# Minibinder design against a Hymenobacter DUF4783 domain-containing protein

Target sequence: MKRIFATLPLILSINYQSDCKVAANDIQDILNRIINTKEITKFTEHYVSRNDTIYFCFEPSPAYNKQTLQELRHTILKIKNVNYLVYTDKQNESRKPVITFQILELTKTTASVRLGFSIEGVVGNFSLEKKNTWNIRSSEVYEI

Starting binder sequence: QTFIQQLREYIASRFGDYEEEAEEVANKIFEFIKKKGADNLSEHDKDTIINYIDYRAEEAEENQ

The two are predicted to dock like this:
């Protein structure tokens, strides 16, 4: 009897926090999946091979609540073992390679993301679903 | 059509005397808009286009 009551508060505390953290972890997994597609790596490989900095930024979206915005600054992206930070405000350096994301939808199992890469003239739209892992369901990538 | 007209004016102004480069960039941009559909351009897409124009104009300035 005493052992059963000792575990209930911990379980409720974990469940309460999972909604806030799941969104941030999911965003990292989703963005890592997108940037490592062949459709995108063909535009980034030159910068990665030279060890040039690529800047990743979020664009504003109605899909972000305050907790999600705070967690977005902890997103780490990885291309060929190189880690990249994601910023929540625009980078103002001219002539730098900046990839922007706009997350239009994020549920527990579905996501919709827009991508822009202006220096390369790329516009992308990605639809993803989560079964065991996040996978791209469809993509449209345009080169200007 | 306000955005399309604004693009034409911005490209011409931003490139100045680099007319050949301006025409090349304009053709690329309007072909992209034709493929995607002008009514399907998000504000994010429009920002990407504007930044692309700026980059190509800076590239033209560097080559001279």
């Amino acid at each position: 009897m005493k052992r059963i009551f000792a575990t209930l508060p911990l379980i409720l505390s974990i469940n309460y926090q999972s909604d806030c953290k799941v969104a941030a972890n999911d965003i990292q997994d989703i963005l890592n999946r997108i940037i490592n597609t062949k459709e995108i790596t063909k535009f980034t490989e030159h910068y990665v091979s030279r060890n040039d900095t690529i800047y990743f930024c979020f664009e504003p979206s109605p899909a972000y609540n305050k907790q999600t915005l705070q967690e977005l600054r902890h997103t780490i992206l990885k291309i060929k073992n190189v880690n990249y930070l994601v910023y929540t405000d625009k980078q103002n350096e001219s002539r730098k390679p900046v990839i922007t994301f706009q997350i239009l939808e994020l549920t527990k199992t579905t996501a919709s993301v827009r991508l822009g890469f202006s220096i390369e003239g790329v516009v992308g739209n990605f639809s993803l679903e989560k079964k065991n892992t996040w996978n791209i369901r469809s993509s449209e990538v345009y080169e200007i | 059509q306000t955005f399309i007209q604004q693009l034409r004016e911005y490209i011409a102004s931003r490139f100045g005397d680099y007319e050949e480069e301006a025409e090349e960039v304009a053709n690329k941009i309007f072909e992209f808009i034709k493929k995607k559909g002008a009514d399907n351009l998000s504000e994010h897409d429009k920002d990407t286009i504007i930044n692309y124009i700026d980059y190509r104009a800076e590239e033209a300035e560097e080559n001279q």

All structures and outcomes described here are model predictions, and none has been measured in an experiment.

## Contacts along binder helices 2 and 3

Trial 1 made the substitution F32W in helix 2 of the binder, where the phenylalanine rested against target residues V123, Y142 and I144. The change was predicted to weaken affinity greatly, and the starting design remained the running best. The variant could not be placed reliably on the target, so its contacts were unknown. One possible reason is that the larger indole ring did not fit the space that accommodated a phenyl ring.

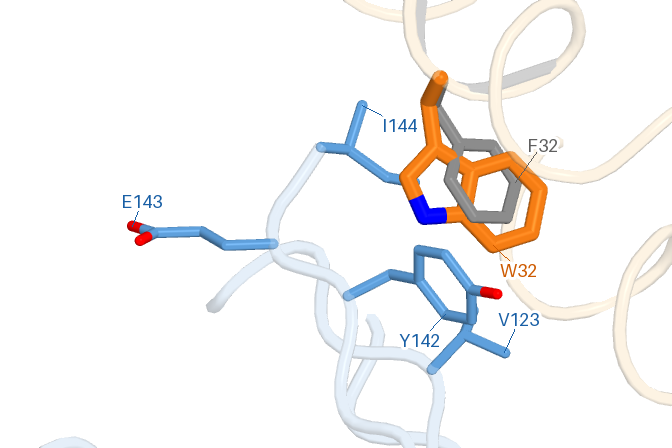
F32W laid onto the earlier design's pose, with the old side chain in gray, the new one in orange and target residues V123, Y142, E143 and I144 in blue. In every panel, a dashed line is a polar contact in that particular model; only those that persist from model to model count as bonds in the text.

Trial 2 introduced Y55R in helix 3, replacing a tyrosine that lay against the target's I119. The computed outcome was a much less stable complex, and the substitution was dropped. Again no trustworthy binding arrangement emerged. Isoleucine offers a nonpolar surface, which an aromatic ring probably covered better than a flexible, charged arginine could.

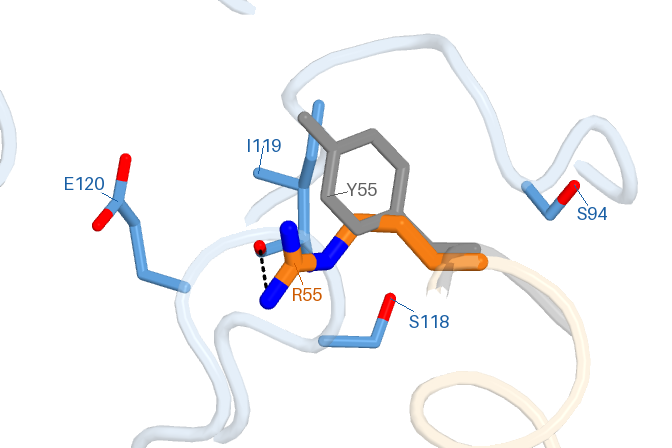
Y55R with target residues S94, S118, I119 and E120.

Trial 3 tested D47Q, also in helix 3, where the aspartate sat close to the like-charged E59 of the target. This yielded a binder expected to grip about as firmly as the running best, and D47 was retained. The glutamine made no lasting contact with the target. Removing a nearby negative charge might have relieved some repulsion, but that repulsion was apparently not an important limitation.

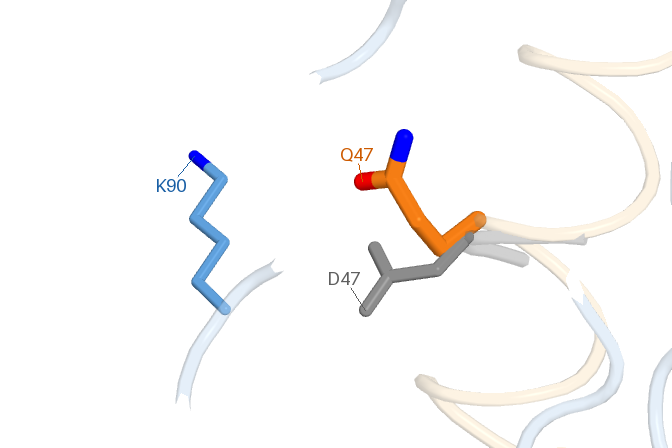
D47Q with target residue K90.

## The target arginines R95 and R114

Trial 4 made E58L in helix 3, at a glutamate that formed a salt bridge with R95 in a target loop. Predicted affinity improved, and this variant became the running best. The leucine lay against the same arginine. Arginine has a hydrocarbon stem and a flat charged head, both of which can sit against a nonpolar side chain. Such packing may have been worth more than an exposed salt bridge, especially with the binder's E62 still available to pair with the charge.

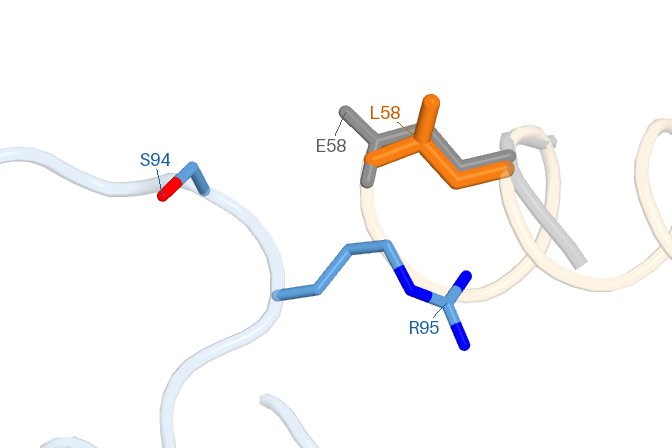
E58L with target residues S94 and R95.

Trial 5 introduced E62N near the end of helix 3. The glutamate both leaned on the target's R95 and formed a salt bridge with it. The substitution destabilized the modelled complex and was not kept. The neutral asparagine had no persistent target contact, which suggested that a negative charge here helped hold R95.

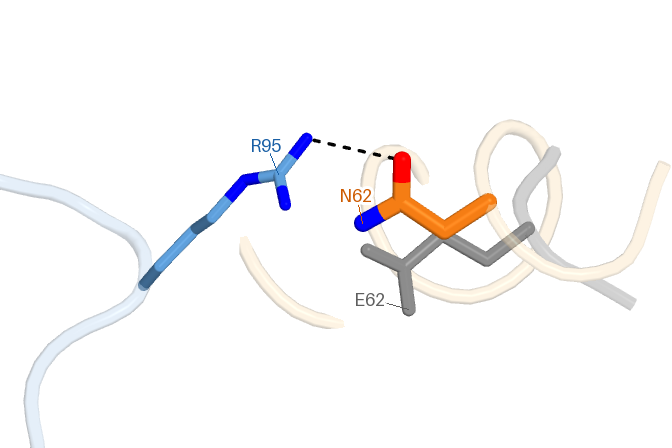
E62N with target residue R95.

Trial 6 tested S42D in the binder loop before helix 3, where the serine touched R114 on a target strand. The resulting binder was predicted to grip far less firmly than the running best, so S42 stayed. An aspartate beside an arginine might look complementary, but the variant had no dependable placement on the target, and no contacts were available to explain the loss. The site may have needed a small, neutral side chain.

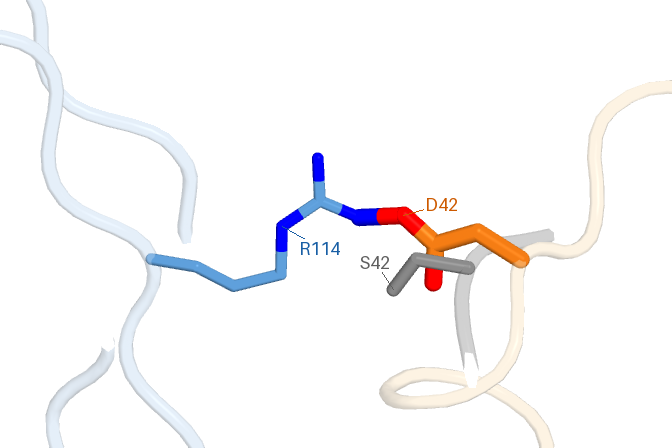
S42D with target residue R114.

## The V123 and I144 patch and the binder scaffold

Trial 7 made F32I, again replacing the helix 2 ring that met the target's V123, Y142 and I144. Computed affinity fell sharply, and the substitution was discarded. As with tryptophan, the binder's position on the target was uncertain. Isoleucine preserves nonpolar character but is shorter and branches close to the backbone, so shape probably mattered here as well as hydrophobicity.

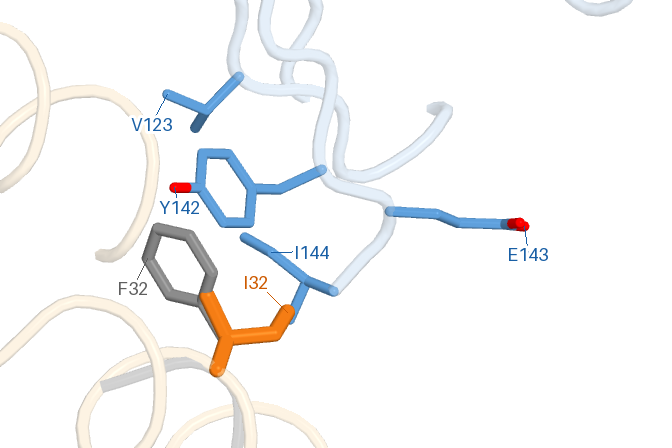
F32I laid onto the earlier design's pose, with target residues V123, Y142, E143 and I144.

Trial 8 introduced Y52W in helix 3, where the tyrosine rested on the target's G121 and I144. The change was predicted to stabilize the complex and was carried forward with E58L. Tryptophan kept those contacts and also reached the target's S118. Elsewhere, binder residues K36 and D45 came against the target's V123, while binder K28 left target I144 and binder T48 lost its backbone hydrogen bond to target S118. Glycine has no side chain and leaves room for a broad ring, so the indole plausibly covered this surface more fully, although the surrounding shifts may also have contributed.

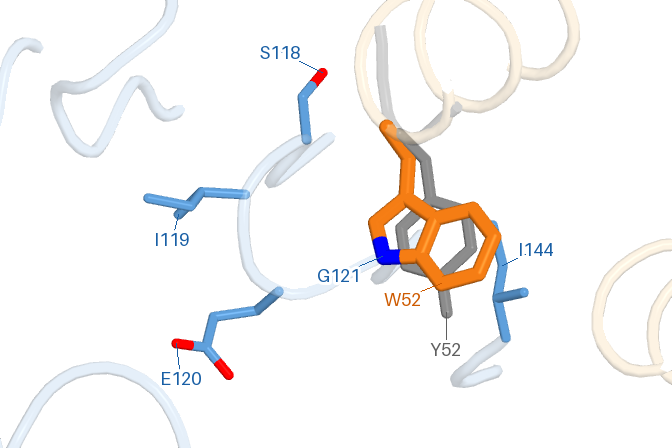
Y52W with target residues S118, I119, E120, G121 and I144.

Trial 9 tested Y10R in helix 1, at a tyrosine with no regular target contact. It yielded a binder expected to hold the target less firmly than the running best, and Y10 was retained. The arginine also stayed off the target, so interface contacts did not explain the result. An effect on the binder's own fold was one possibility.

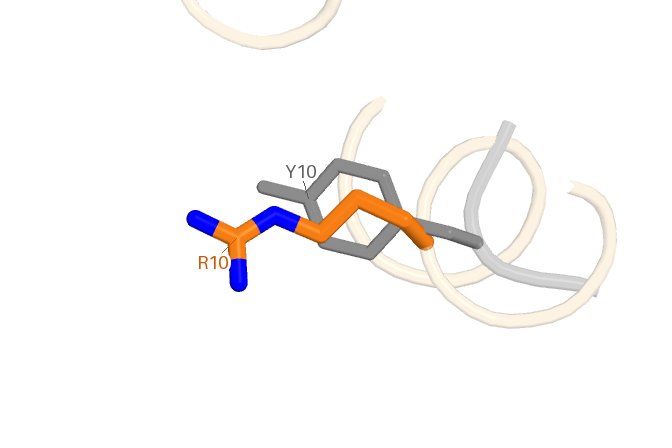
Y10R, with no target residue close enough to be drawn.

Trial 10 made I29V in helix 2, where the isoleucine only grazed the target's I144. Predicted affinity was essentially unchanged, and the running best stood. Valine grazed the same residue, suggesting that the extra carbon of isoleucine added little at the edge of the interface.

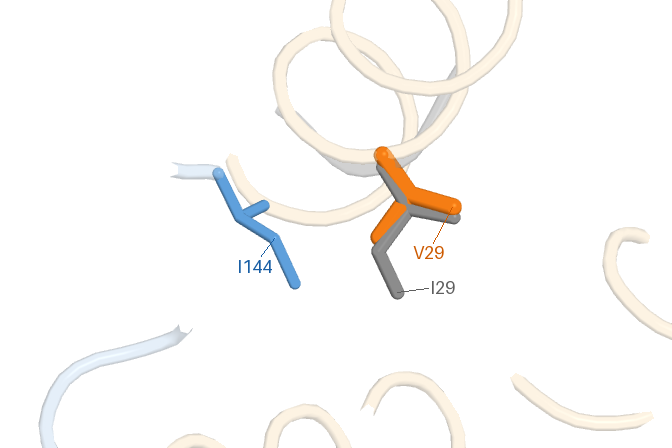
I29V with target residue I144.

Trial 11 introduced F32V. In the running best, the phenylalanine contacted target residues V123, Y142, E143 and I144. The modelled complex was strongly destabilized, and the substitution was rejected. Valine still touched Y142 and I144 but did not reach V123 or E143, and the binder's K36 also lost contact with V123. New salt bridges joined binder K36 to target E140 and binder D45 to target R114, and binder I49 met target I144. These additions apparently could not compensate for the missing ring.

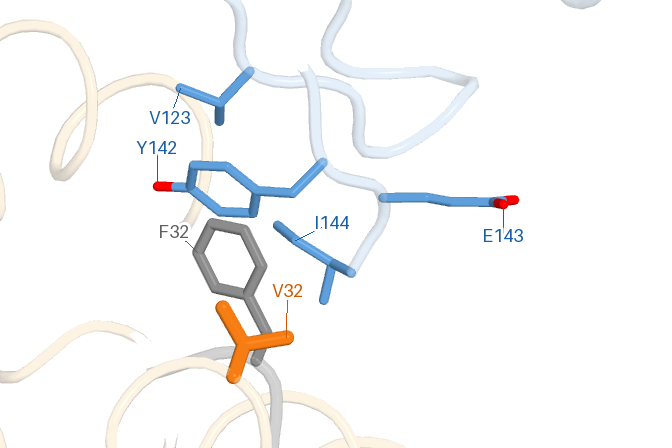
F32V with target residues V123, Y142, E143 and I144.

Trial 12 tested F32L, replacing the same ring against the target's V123, Y142, E143 and I144. This binder was predicted to grip much less firmly than the running best, and F32 stayed. Like valine, leucine kept only Y142 and I144. Binder K28 gained contact with target I144 and binder T48 with target G116, while binder Y55 lost a contact with target R95. With a larger ring and three aliphatic side chains all faring badly, the site seemed to require the particular size and flat shape of phenylalanine.

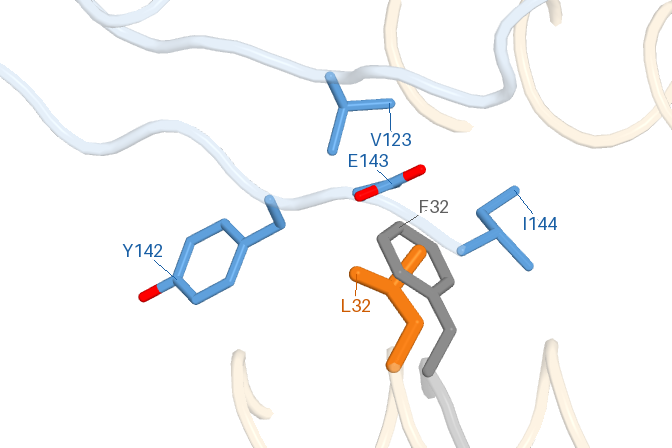
F32L with target residues V123, Y142, E143 and I144.

Trial 13 made D45E in helix 3, where the aspartate lay against the target's V123. Computed affinity weakened, and the substitution was not adopted. Glutamate still touched V123 and added a hydrogen bond to the target's N125. Binder T48 also gained contact with target G116, but binder K36 came away from V123. The longer side chain may have disturbed the packing around that valine at a cost the hydrogen bond did not repay.

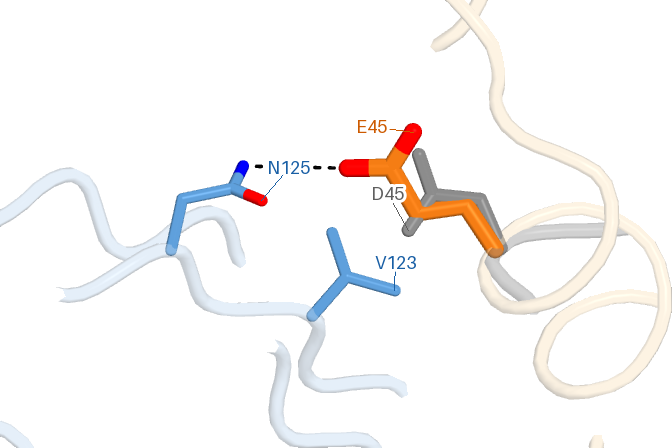
D45E with target residues V123 and N125.

Trial 14 introduced I50L at a helix 3 position that did not consistently touch the target. The predicted stability of the complex stayed about the same, and I50 was kept. Leucine likewise made no lasting contact, as might be expected for an exchange of similar nonpolar residues away from the interface.

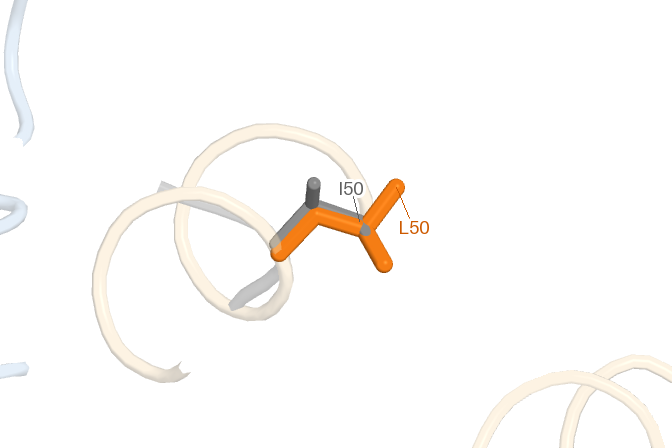
I50L, with no target residue close enough to be drawn.

## The ends of helix 3 and the binder periphery

Trial 15 tested E62D, shortening the helix 3 side chain that formed a salt bridge with the target's R95. It yielded a binder expected to grip more firmly, which became the running best. Aspartate preserved the salt bridge, although the binder's Y55 lost its contact with R95. Together with the E62N result, this pointed to charge as the important feature, since aspartate and asparagine are nearly the same size. The shorter acid may have made the pairing with less loss of flexibility than glutamate.

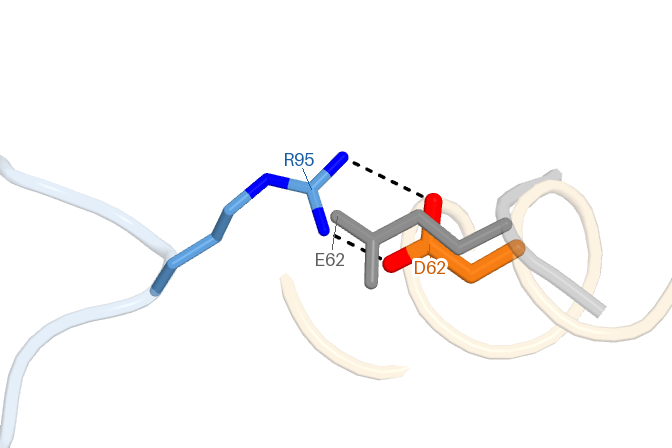
E62D with target residue R95.

Trial 16 made H44L near the start of helix 3. The histidine touched target residues E59, T100, Q102, R114 and L115, and formed a hydrogen bond with T100. Predicted affinity improved, and the substitution joined the running best. Leucine kept contact with T100, R114 and L115 but gave up the hydrogen bond and the contacts with E59 and Q102. Elsewhere, binder K35 came against target Y142. The threonine methyl group, the arginine stem and the neighboring leucine probably presented a surface better suited to a nonpolar side chain than to a polar ring.

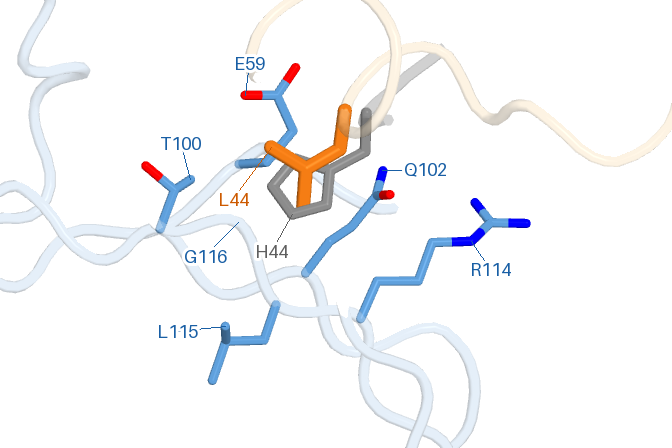
H44L with target residues E59, T100, Q102, R114, L115 and G116.

Trial 17 repeated I29V on the updated running best, where the helix 2 isoleucine still only brushed the target's I144. The modelled complex was about as stable as before, and the substitution was not carried forward. Valine made the same marginal contact, and the binder's F32 picked up a contact with target E143 without evident benefit. Position 29 thus appeared to tolerate either residue in both backgrounds.

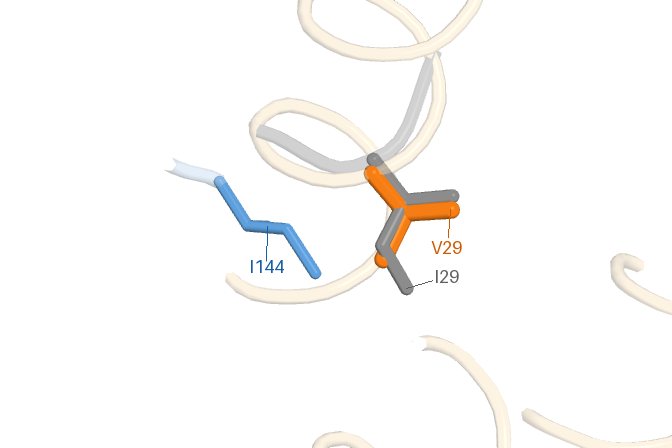
I29V with target residue I144.

Trial 18 introduced T2S in the binder's N-terminal loop, where the threonine had no sustained target contact. The variant was predicted to grip about as firmly as the running best, which stayed in place. Serine also remained clear of the target, so the lost methyl group probably had no role at the interface.

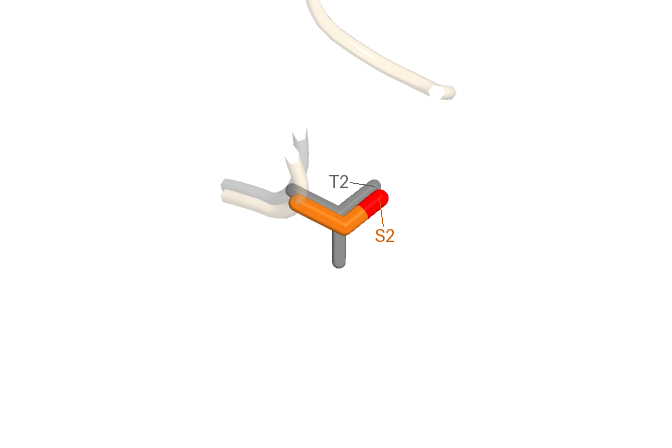
T2S, with no target residue close enough to be drawn.

## The interface as a whole

The best design overall was the one from trial 16, carrying H44L, Y52W, E58L and E62D. Its predicted binding was far better than that of the starting design, and its interface was modelled with confidence.

Final binder sequence: QTFIQQLREYIASRFGDYEEEAEEVANKIFEFIKKKGADNLSELDKDTIINWIDYRALEAEDNQ

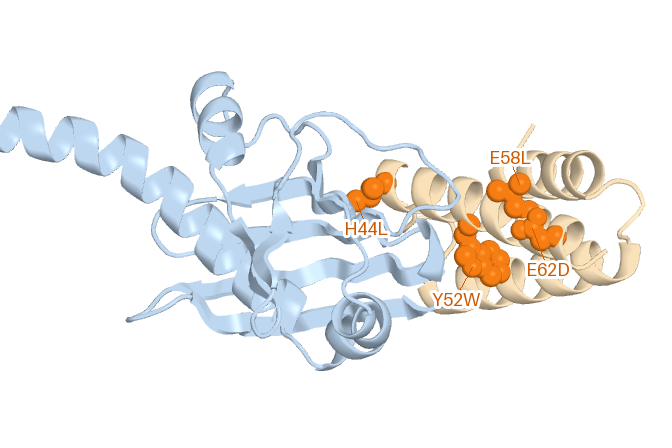
The whole final complex, with the target in pale blue, the binder in pale orange and the side chains that differ from the start as orange spheres.

The predictions favored ring side chains on the target's nonpolar surfaces: phenylalanine at binder position 32 against V123, Y142 and I144, tryptophan at 52 over S118, G121 and I144, and tyrosine at 55 against I119. At target R95, they favored a leucine at binder position 58 for packing and a short acid at 62 for the salt bridge. Near target R114, they favored leucine at binder position 44, which also met target T100 and L115, and retaining serine at 42. Aspartate was preferred to glutamate at binder position 45, beside target V123.

Conservative changes at binder positions 2, 29 and 50 made little computed difference. The same held for neutralizing binder D47, which in the final design remained near target E59 but also formed a salt bridge with target K90. The predictions argued most strongly against replacing the binder's F32 or introducing Y55R or S42D. They also disfavored removing the charge at position 62, lengthening D45, and putting arginine at position 10, even though that position lay away from the target.